# Substitutions at the interface between an antibody Fv and a DUF3223 protein

## The starting design

The starting design was an antibody Fv directed against a DUF3223 domain-containing protein from Roseobacter sp. The target sequence may represent a single domain of that protein.

Target sequence: MARKIPVTVGGIEYESKKDAIEHFKKMLNRYDIGDRVSAGDQAELHELVKRHPEAEARIGTGVESFSVRDGDFGTQCFSITRLDGTTQNFSFRACI

Starting design: VH: QVQLQESGPGLVKPSETLSLTCTVSGYSITSGYDWNWIRQPFGKGLEWMGYINHRGSTNFNPSLKNRVTISRDTSKNQFSLKLSSVTAADTAVYYCARFDLFYESAYWGQGTTVTVSS VL: DIQMTQSPSSLSASVGDRVTITCRASQDIERLLNWYQQKPGKAPKLLIYYAIRLQSGVPSRFSGSGSGTDYTFTISSLQPEDIATYFCQQSPDPPLTFGGGTKLEIK

All structures were predicted, and every binding outcome was inferred from them rather than measured. Residues are numbered sequentially along each chain, not by an antibody scheme.

Heavy-chain Y33 and H54 met target L83, and heavy-chain R55 formed a salt bridge with target E64. In CDR-H3, L101 and F102 together covered target Q42, H46, V63, E64 and F66, while E104 engaged target H46 and K50. Light-chain CDR-L1 lay against target A39 and G40 in a helix, and CDR-L2 spanned target A43 and E47 and the loop at G10 and G11.

## CDR-H3 and CDR-L2

Heavy-chain L101P replaced a CDR-H3 leucine that rested against target H46, V63 and E64. When it was introduced into the starting design, predicted binding improved, and the variant became the current lead. The proline retained only the contact with target E64, which heavy-chain F102 now also reached. Because proline restricts the backbone, it may have held the loop in a favorable shape.

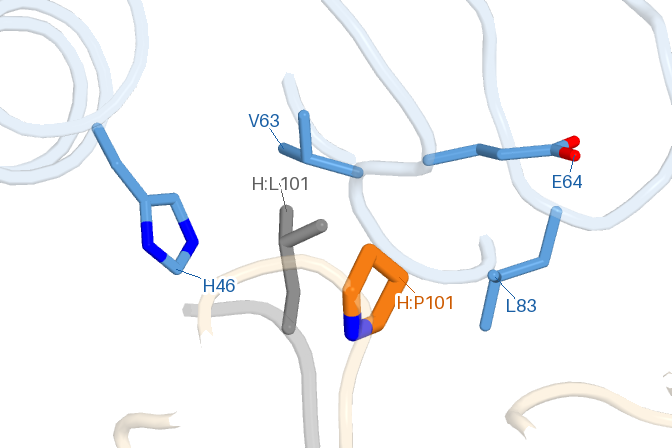
Heavy-chain L101P, with the old side chain in gray, the new one in orange, and target H46, V63, E64 and L83 in blue. Here and below, any dashes link polar atoms that lie close in one sampled model; the text goes by what most predictions agree on, which may be fewer bonds.

Light-chain R53Y altered a CDR-L2 arginine that lay against target G10 and E47 and hydrogen-bonded to the G10 backbone. Compared with the current lead, its modelled binding was judged worse. Tyrosine preserved these contacts, so the loss probably reflected the removal of positive charge beside the acidic E47.

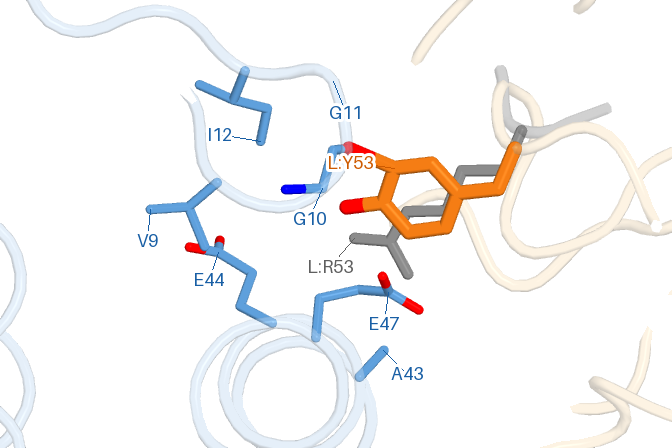
Light-chain R53Y among target residues including G10, G11, E44 and E47.

## The CDR1 and CDR2 loops of both chains

Heavy-chain G32R placed arginine at a CDR-H1 glycine that only grazed target L83. The variant was predicted to bind far worse than the current lead. No reliable binding arrangement emerged. There may have been too little room for a long side chain, or the loop may have needed the backbone freedom of glycine.

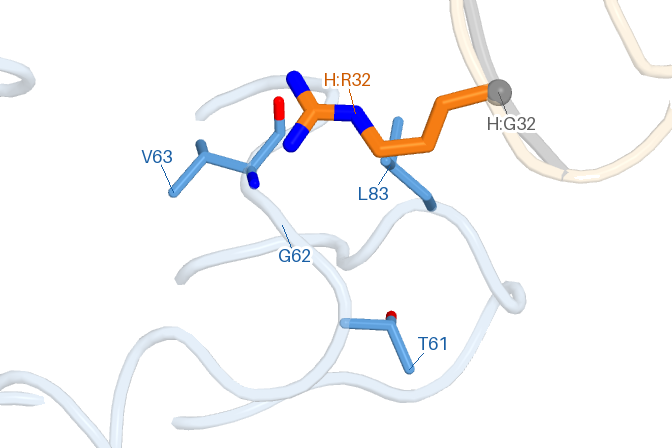
Heavy-chain G32R laid onto the earlier design's pose, with target T61, G62, V63 and L83.

Light-chain R31G removed a CDR-L1 side chain in marginal contact with target I12. When it was made in the current lead, computed binding weakened sharply, and the Fv could not be placed with confidence. So faint a contact did not explain the loss, although glycine may have loosened the loop.

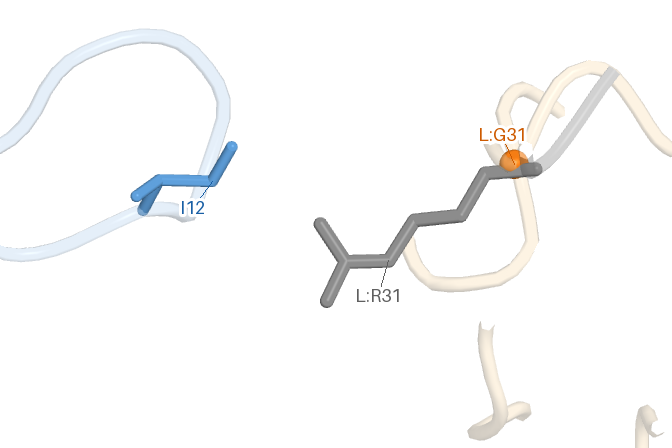
Light-chain R31G superimposed on the earlier design's pose, beside target I12.

Heavy-chain Y27N exchanged a CDR-H1 tyrosine that scarcely reached target L83 for a small polar residue. Its predicted binding was judged far worse than that of the current lead, and the geometry of the complex was uncertain. Aromatic residues here often support CDR-H1 itself, which suggested an indirect effect through loop shape.

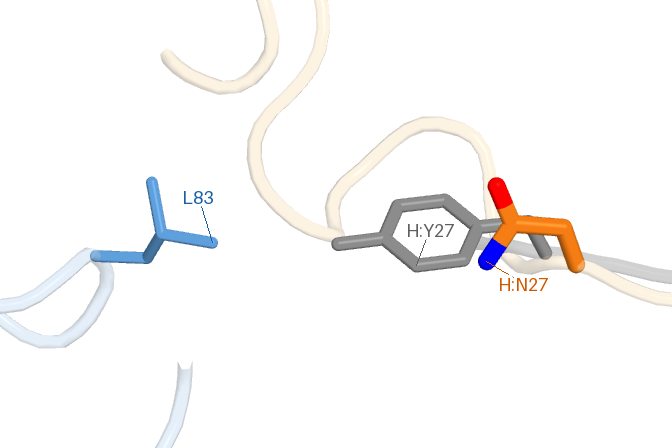
Heavy-chain Y27N with target L83.

Light-chain R53E reversed the charge of the arginine that contacted target G10 and E47. The variant was expected to bind far worse, and it yielded no dependable complex. Repulsion from target E47 was a plausible cause, consistent with the smaller penalty for neutral tyrosine at the same position.

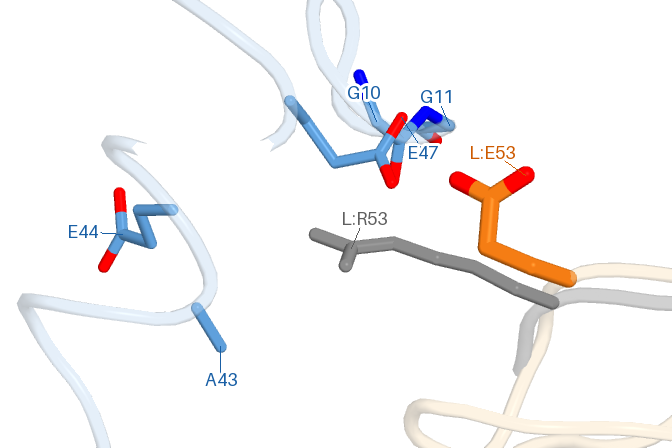
Light-chain R53E with target G10, G11, A43, E44 and E47.

Heavy-chain H54E changed the CDR-H2 histidine that hydrogen-bonded to the backbone of target L83. When it was introduced into the current lead, predicted binding fell steeply, leaving the new contacts undetermined. Glutamate may have forfeited that bond while bringing a like charge toward target E64.

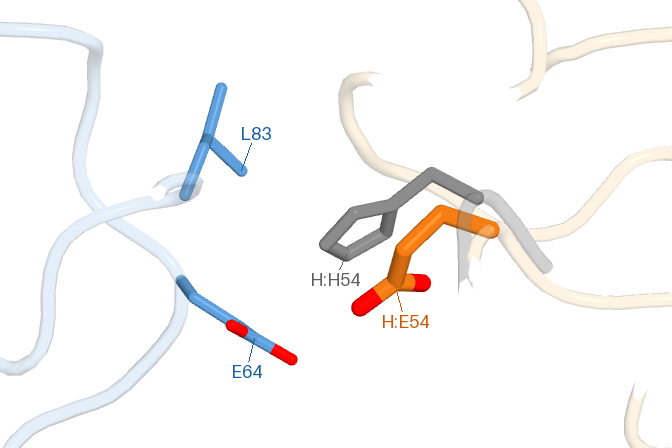
Heavy-chain H54E laid onto the earlier design's pose, with target E64 and L83.

Light-chain I52Y enlarged a CDR-L2 residue that, in the current lead, only brushed target G10 and G11. Its modelled binding was judged worse. The tyrosine nevertheless hydrogen-bonded to the G10 backbone and settled against G11. These added contacts did not account for the result, and showed that a more extensive interface need not fare better.

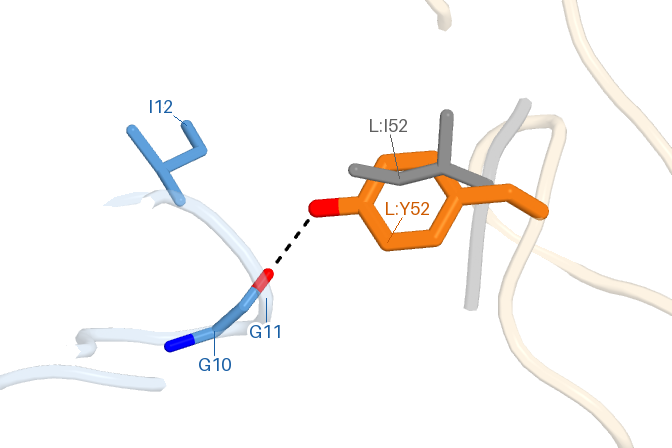
Light-chain I52Y beside target G10, G11 and I12.

Heavy-chain S31L put a hydrophobic side chain in place of a CDR-H1 serine at the fringe of target L83. The variant was predicted to bind about as well as the current lead and was not carried forward. Leucine remained equally peripheral, apparently finding little surface to bury.

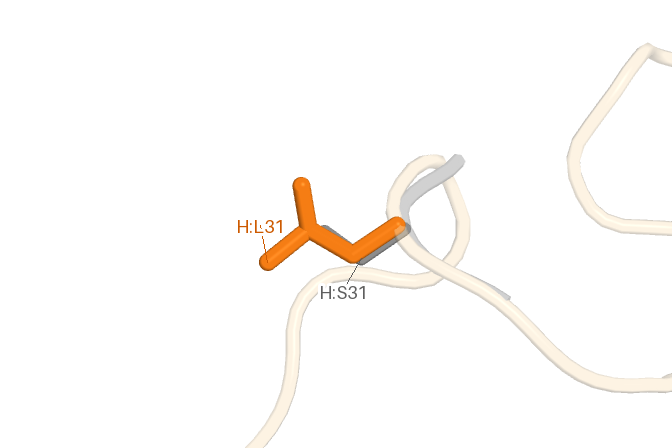
Heavy-chain S31L, with no target residue near enough to be drawn.

## CDR-H3 between the target helix and strand

Heavy-chain F102L replaced the aromatic ring that nestled against target Q42, H46, V63, E64 and F66. When it was made in the current lead, computed binding was greatly weakened, and no trustworthy placement was obtained. Leucine is also hydrophobic, so the size and flatness of the ring probably mattered.

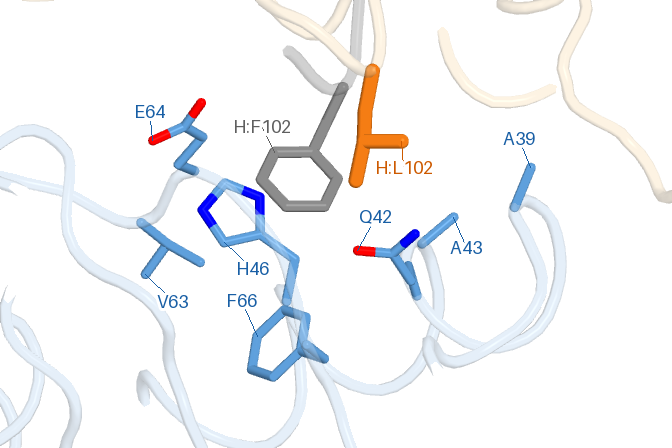
Heavy-chain F102L laid onto the earlier design's pose, with target residues including Q42, H46, V63 and F66.

Heavy-chain F102V put a shorter, branched side chain at the same site. Set against the current lead, its predicted binding was judged far worse. Its contacts could not be assigned reliably, but valine was presumably too short to span the gap between target H46 and F66.

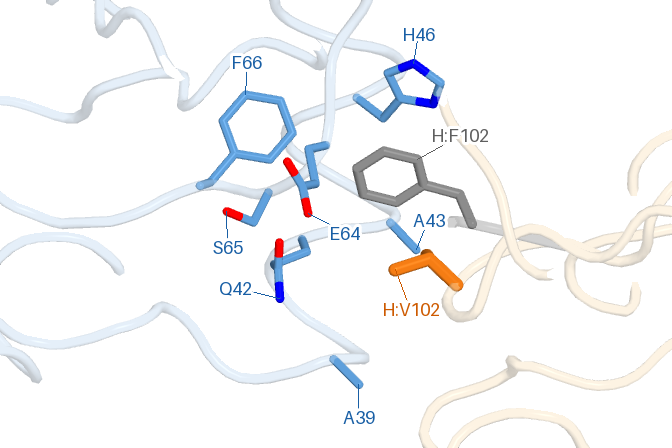
Heavy-chain F102V superimposed on the earlier design's pose, with target residues including Q42, H46 and F66.

Heavy-chain F102D exchanged the same ring for a small acidic group. The variant was expected to bind far worse, and its position on the target was unresolved. Beyond the lost packing, aspartate would probably have been costly to bury in a partly nonpolar site near target E64.

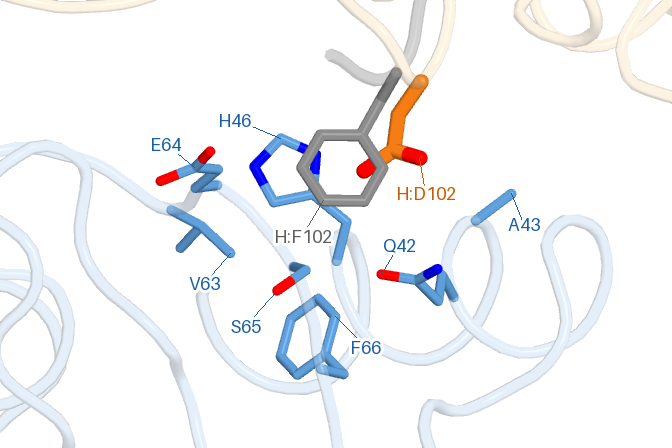
Heavy-chain F102D laid onto the earlier design's pose, with target residues including H46, V63, E64 and F66.

## CDR-L1 and CDR-H3 along the target helix

Light-chain E30R reversed the charge of a CDR-L1 glutamate that sat against target G40. When it was introduced, predicted binding improved, and this variant, which retained heavy-chain L101P, became the current lead. Arginine kept the G40 contact and formed salt bridges with target D41 and E44, so charge complementarity was the likely benefit.

Contacts also shifted elsewhere. Heavy-chain H54 gained a hydrogen bond to target E64, and heavy-chain P101 reached target L83. Light-chain R31 took over the hydrogen bond to the target G10 backbone from light-chain R53, which also lost its packing against target G10 and E47.

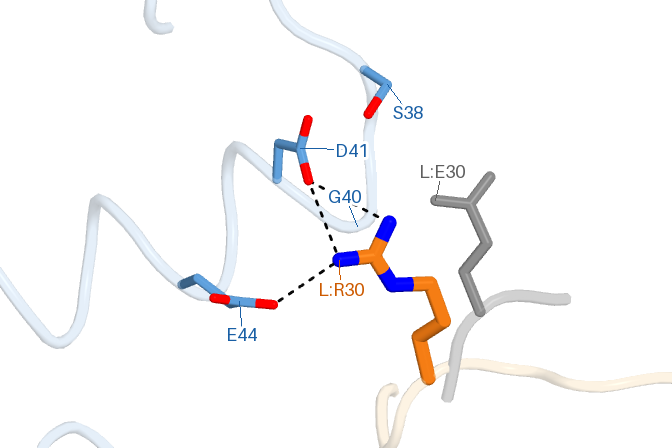
Light-chain E30R with target S38, G40, D41 and E44.

Heavy-chain F102L was then made in this new lead, where the ring still met target Q42, H46, V63, E64 and F66. Its modelled binding was judged worse. This time the complex was interpretable, and leucine touched only H46 and V63. The penalty was smaller than before, but the reduced footprint supported the inference that the site favored a full aromatic ring.

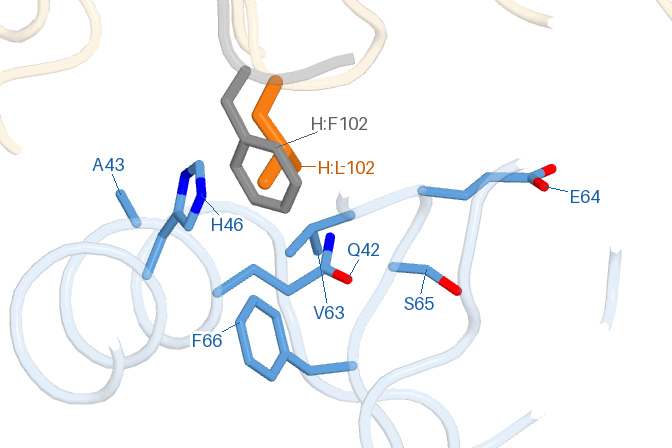
Heavy-chain F102L among target residues including Q42, H46, V63, E64 and F66.

Heavy-chain E104Y replaced a CDR-H3 glutamate that leaned on and hydrogen-bonded to target H46 and formed a salt bridge with K50, despite lying near the like-charged E47. The variant was predicted to bind far worse than the current lead. Tyrosine stayed against H46 and hydrogen-bonded to E47, but lost the H46 hydrogen bond and the K50 salt bridge. Heavy-chain H54 lost its hydrogen bond to target E64, and heavy-chain F102 traded target E64 for A43. The glutamate's polar pairings apparently outweighed any repulsion from E47.

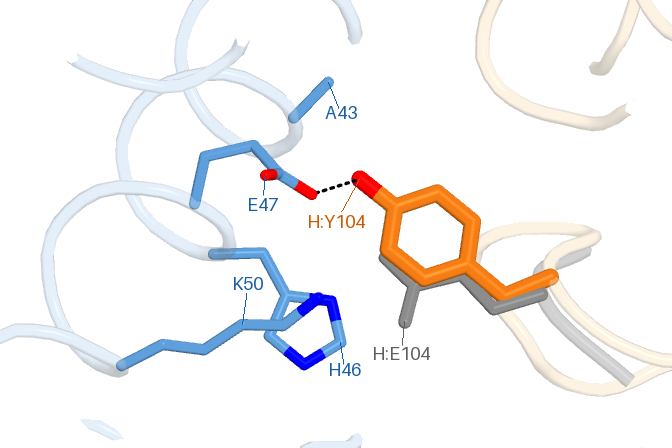
Heavy-chain E104Y with target A43, H46, E47 and K50.

## CDR-L3 and CDR-L2 at the helix alanines

Light-chain P92L changed a CDR-L3 proline that made only glancing contact with target A39. When it was added, computed binding improved, and the variant became the current lead. Leucine fitted against A39, while heavy-chain F102 lost its contact with target E64. The longer nonpolar side chain probably helped by covering the alanine's methyl group.

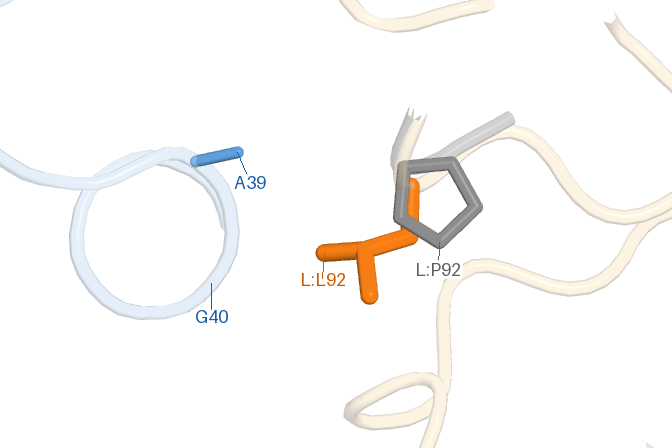
Light-chain P92L beside target A39 and G40.

Light-chain Y50E replaced a CDR-L2 tyrosine that lay across target G10, A43 and E47. Against the current lead, its predicted binding was judged far worse, and no well-defined complex was found. The substitution probably removed a broad packing surface while placing negative charge near target E44 and E47.

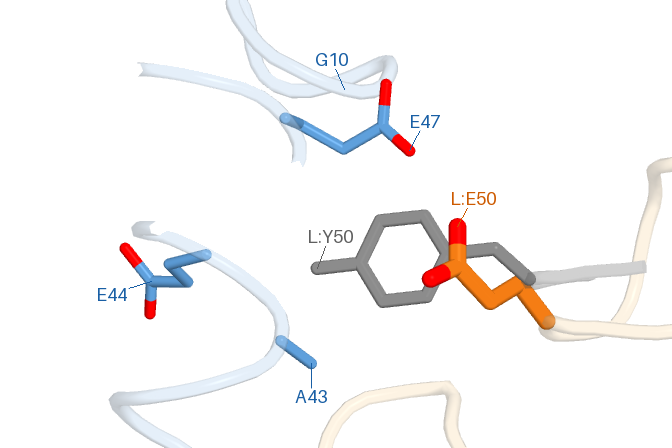
Light-chain Y50E with target G10, A43, E44 and E47.

## The resulting interface

The best design combined heavy-chain L101P with light-chain E30R/P92L. It was predicted to bind far better than the starting design, and its interface was modelled with confidence.

Final design: VH: QVQLQESGPGLVKPSETLSLTCTVSGYSITSGYDWNWIRQPFGKGLEWMGYINHRGSTNFNPSLKNRVTISRDTSKNQFSLKLSSVTAADTAVYYCARFDPFYESAYWGQGTTVTVSS VL: DIQMTQSPSSLSASVGDRVTITCRASQDIRRLLNWYQQKPGKAPKLLIYYAIRLQSGVPSRFSGSGSGTDYTFTISSLQPEDIATYFCQQSLDPPLTFGGGTKLEIK

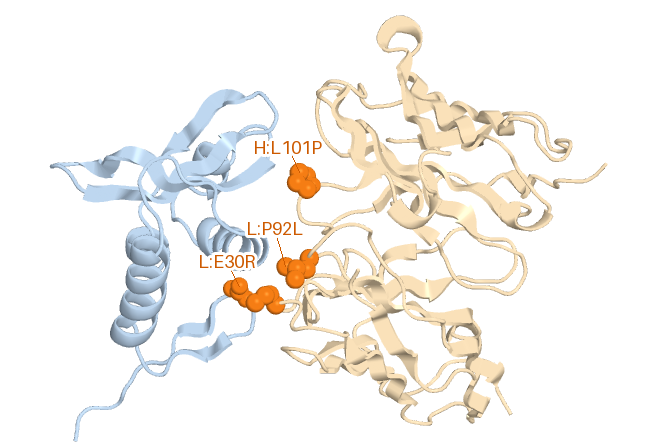
The whole final complex, with the target in pale blue, the binder in pale orange and the side chains that differ from the start as orange spheres.

In the heavy chain, the predictions favored phenylalanine at 102 against target Q42, H46, V63 and F66, proline beside it at 101, and glutamate at 104 to pair with target H46 and K50. They also favored keeping heavy-chain H54 at the backbone of target L83. Heavy-chain Y33 and R55 contacted the same region but were not varied.

In the light chain, the predictions favored positive charge facing the acidic helix, with arginine at 30 for target D41 and E44 and at 53 for target E47. The helix alanines were best served by hydrophobic or aromatic cover, with light-chain L92 over target A39 and light-chain Y50 over target A43.

The predictions disfavored acidic residues at light-chain 30, 50 and 53 and heavy-chain 54, smaller side chains at heavy-chain 102, and tyrosine at light-chain 52 or heavy-chain 104. They also favored retaining heavy-chain Y27 and G32 and light-chain R31, which had little contact with the target when they were varied but may have maintained the shape of their loops.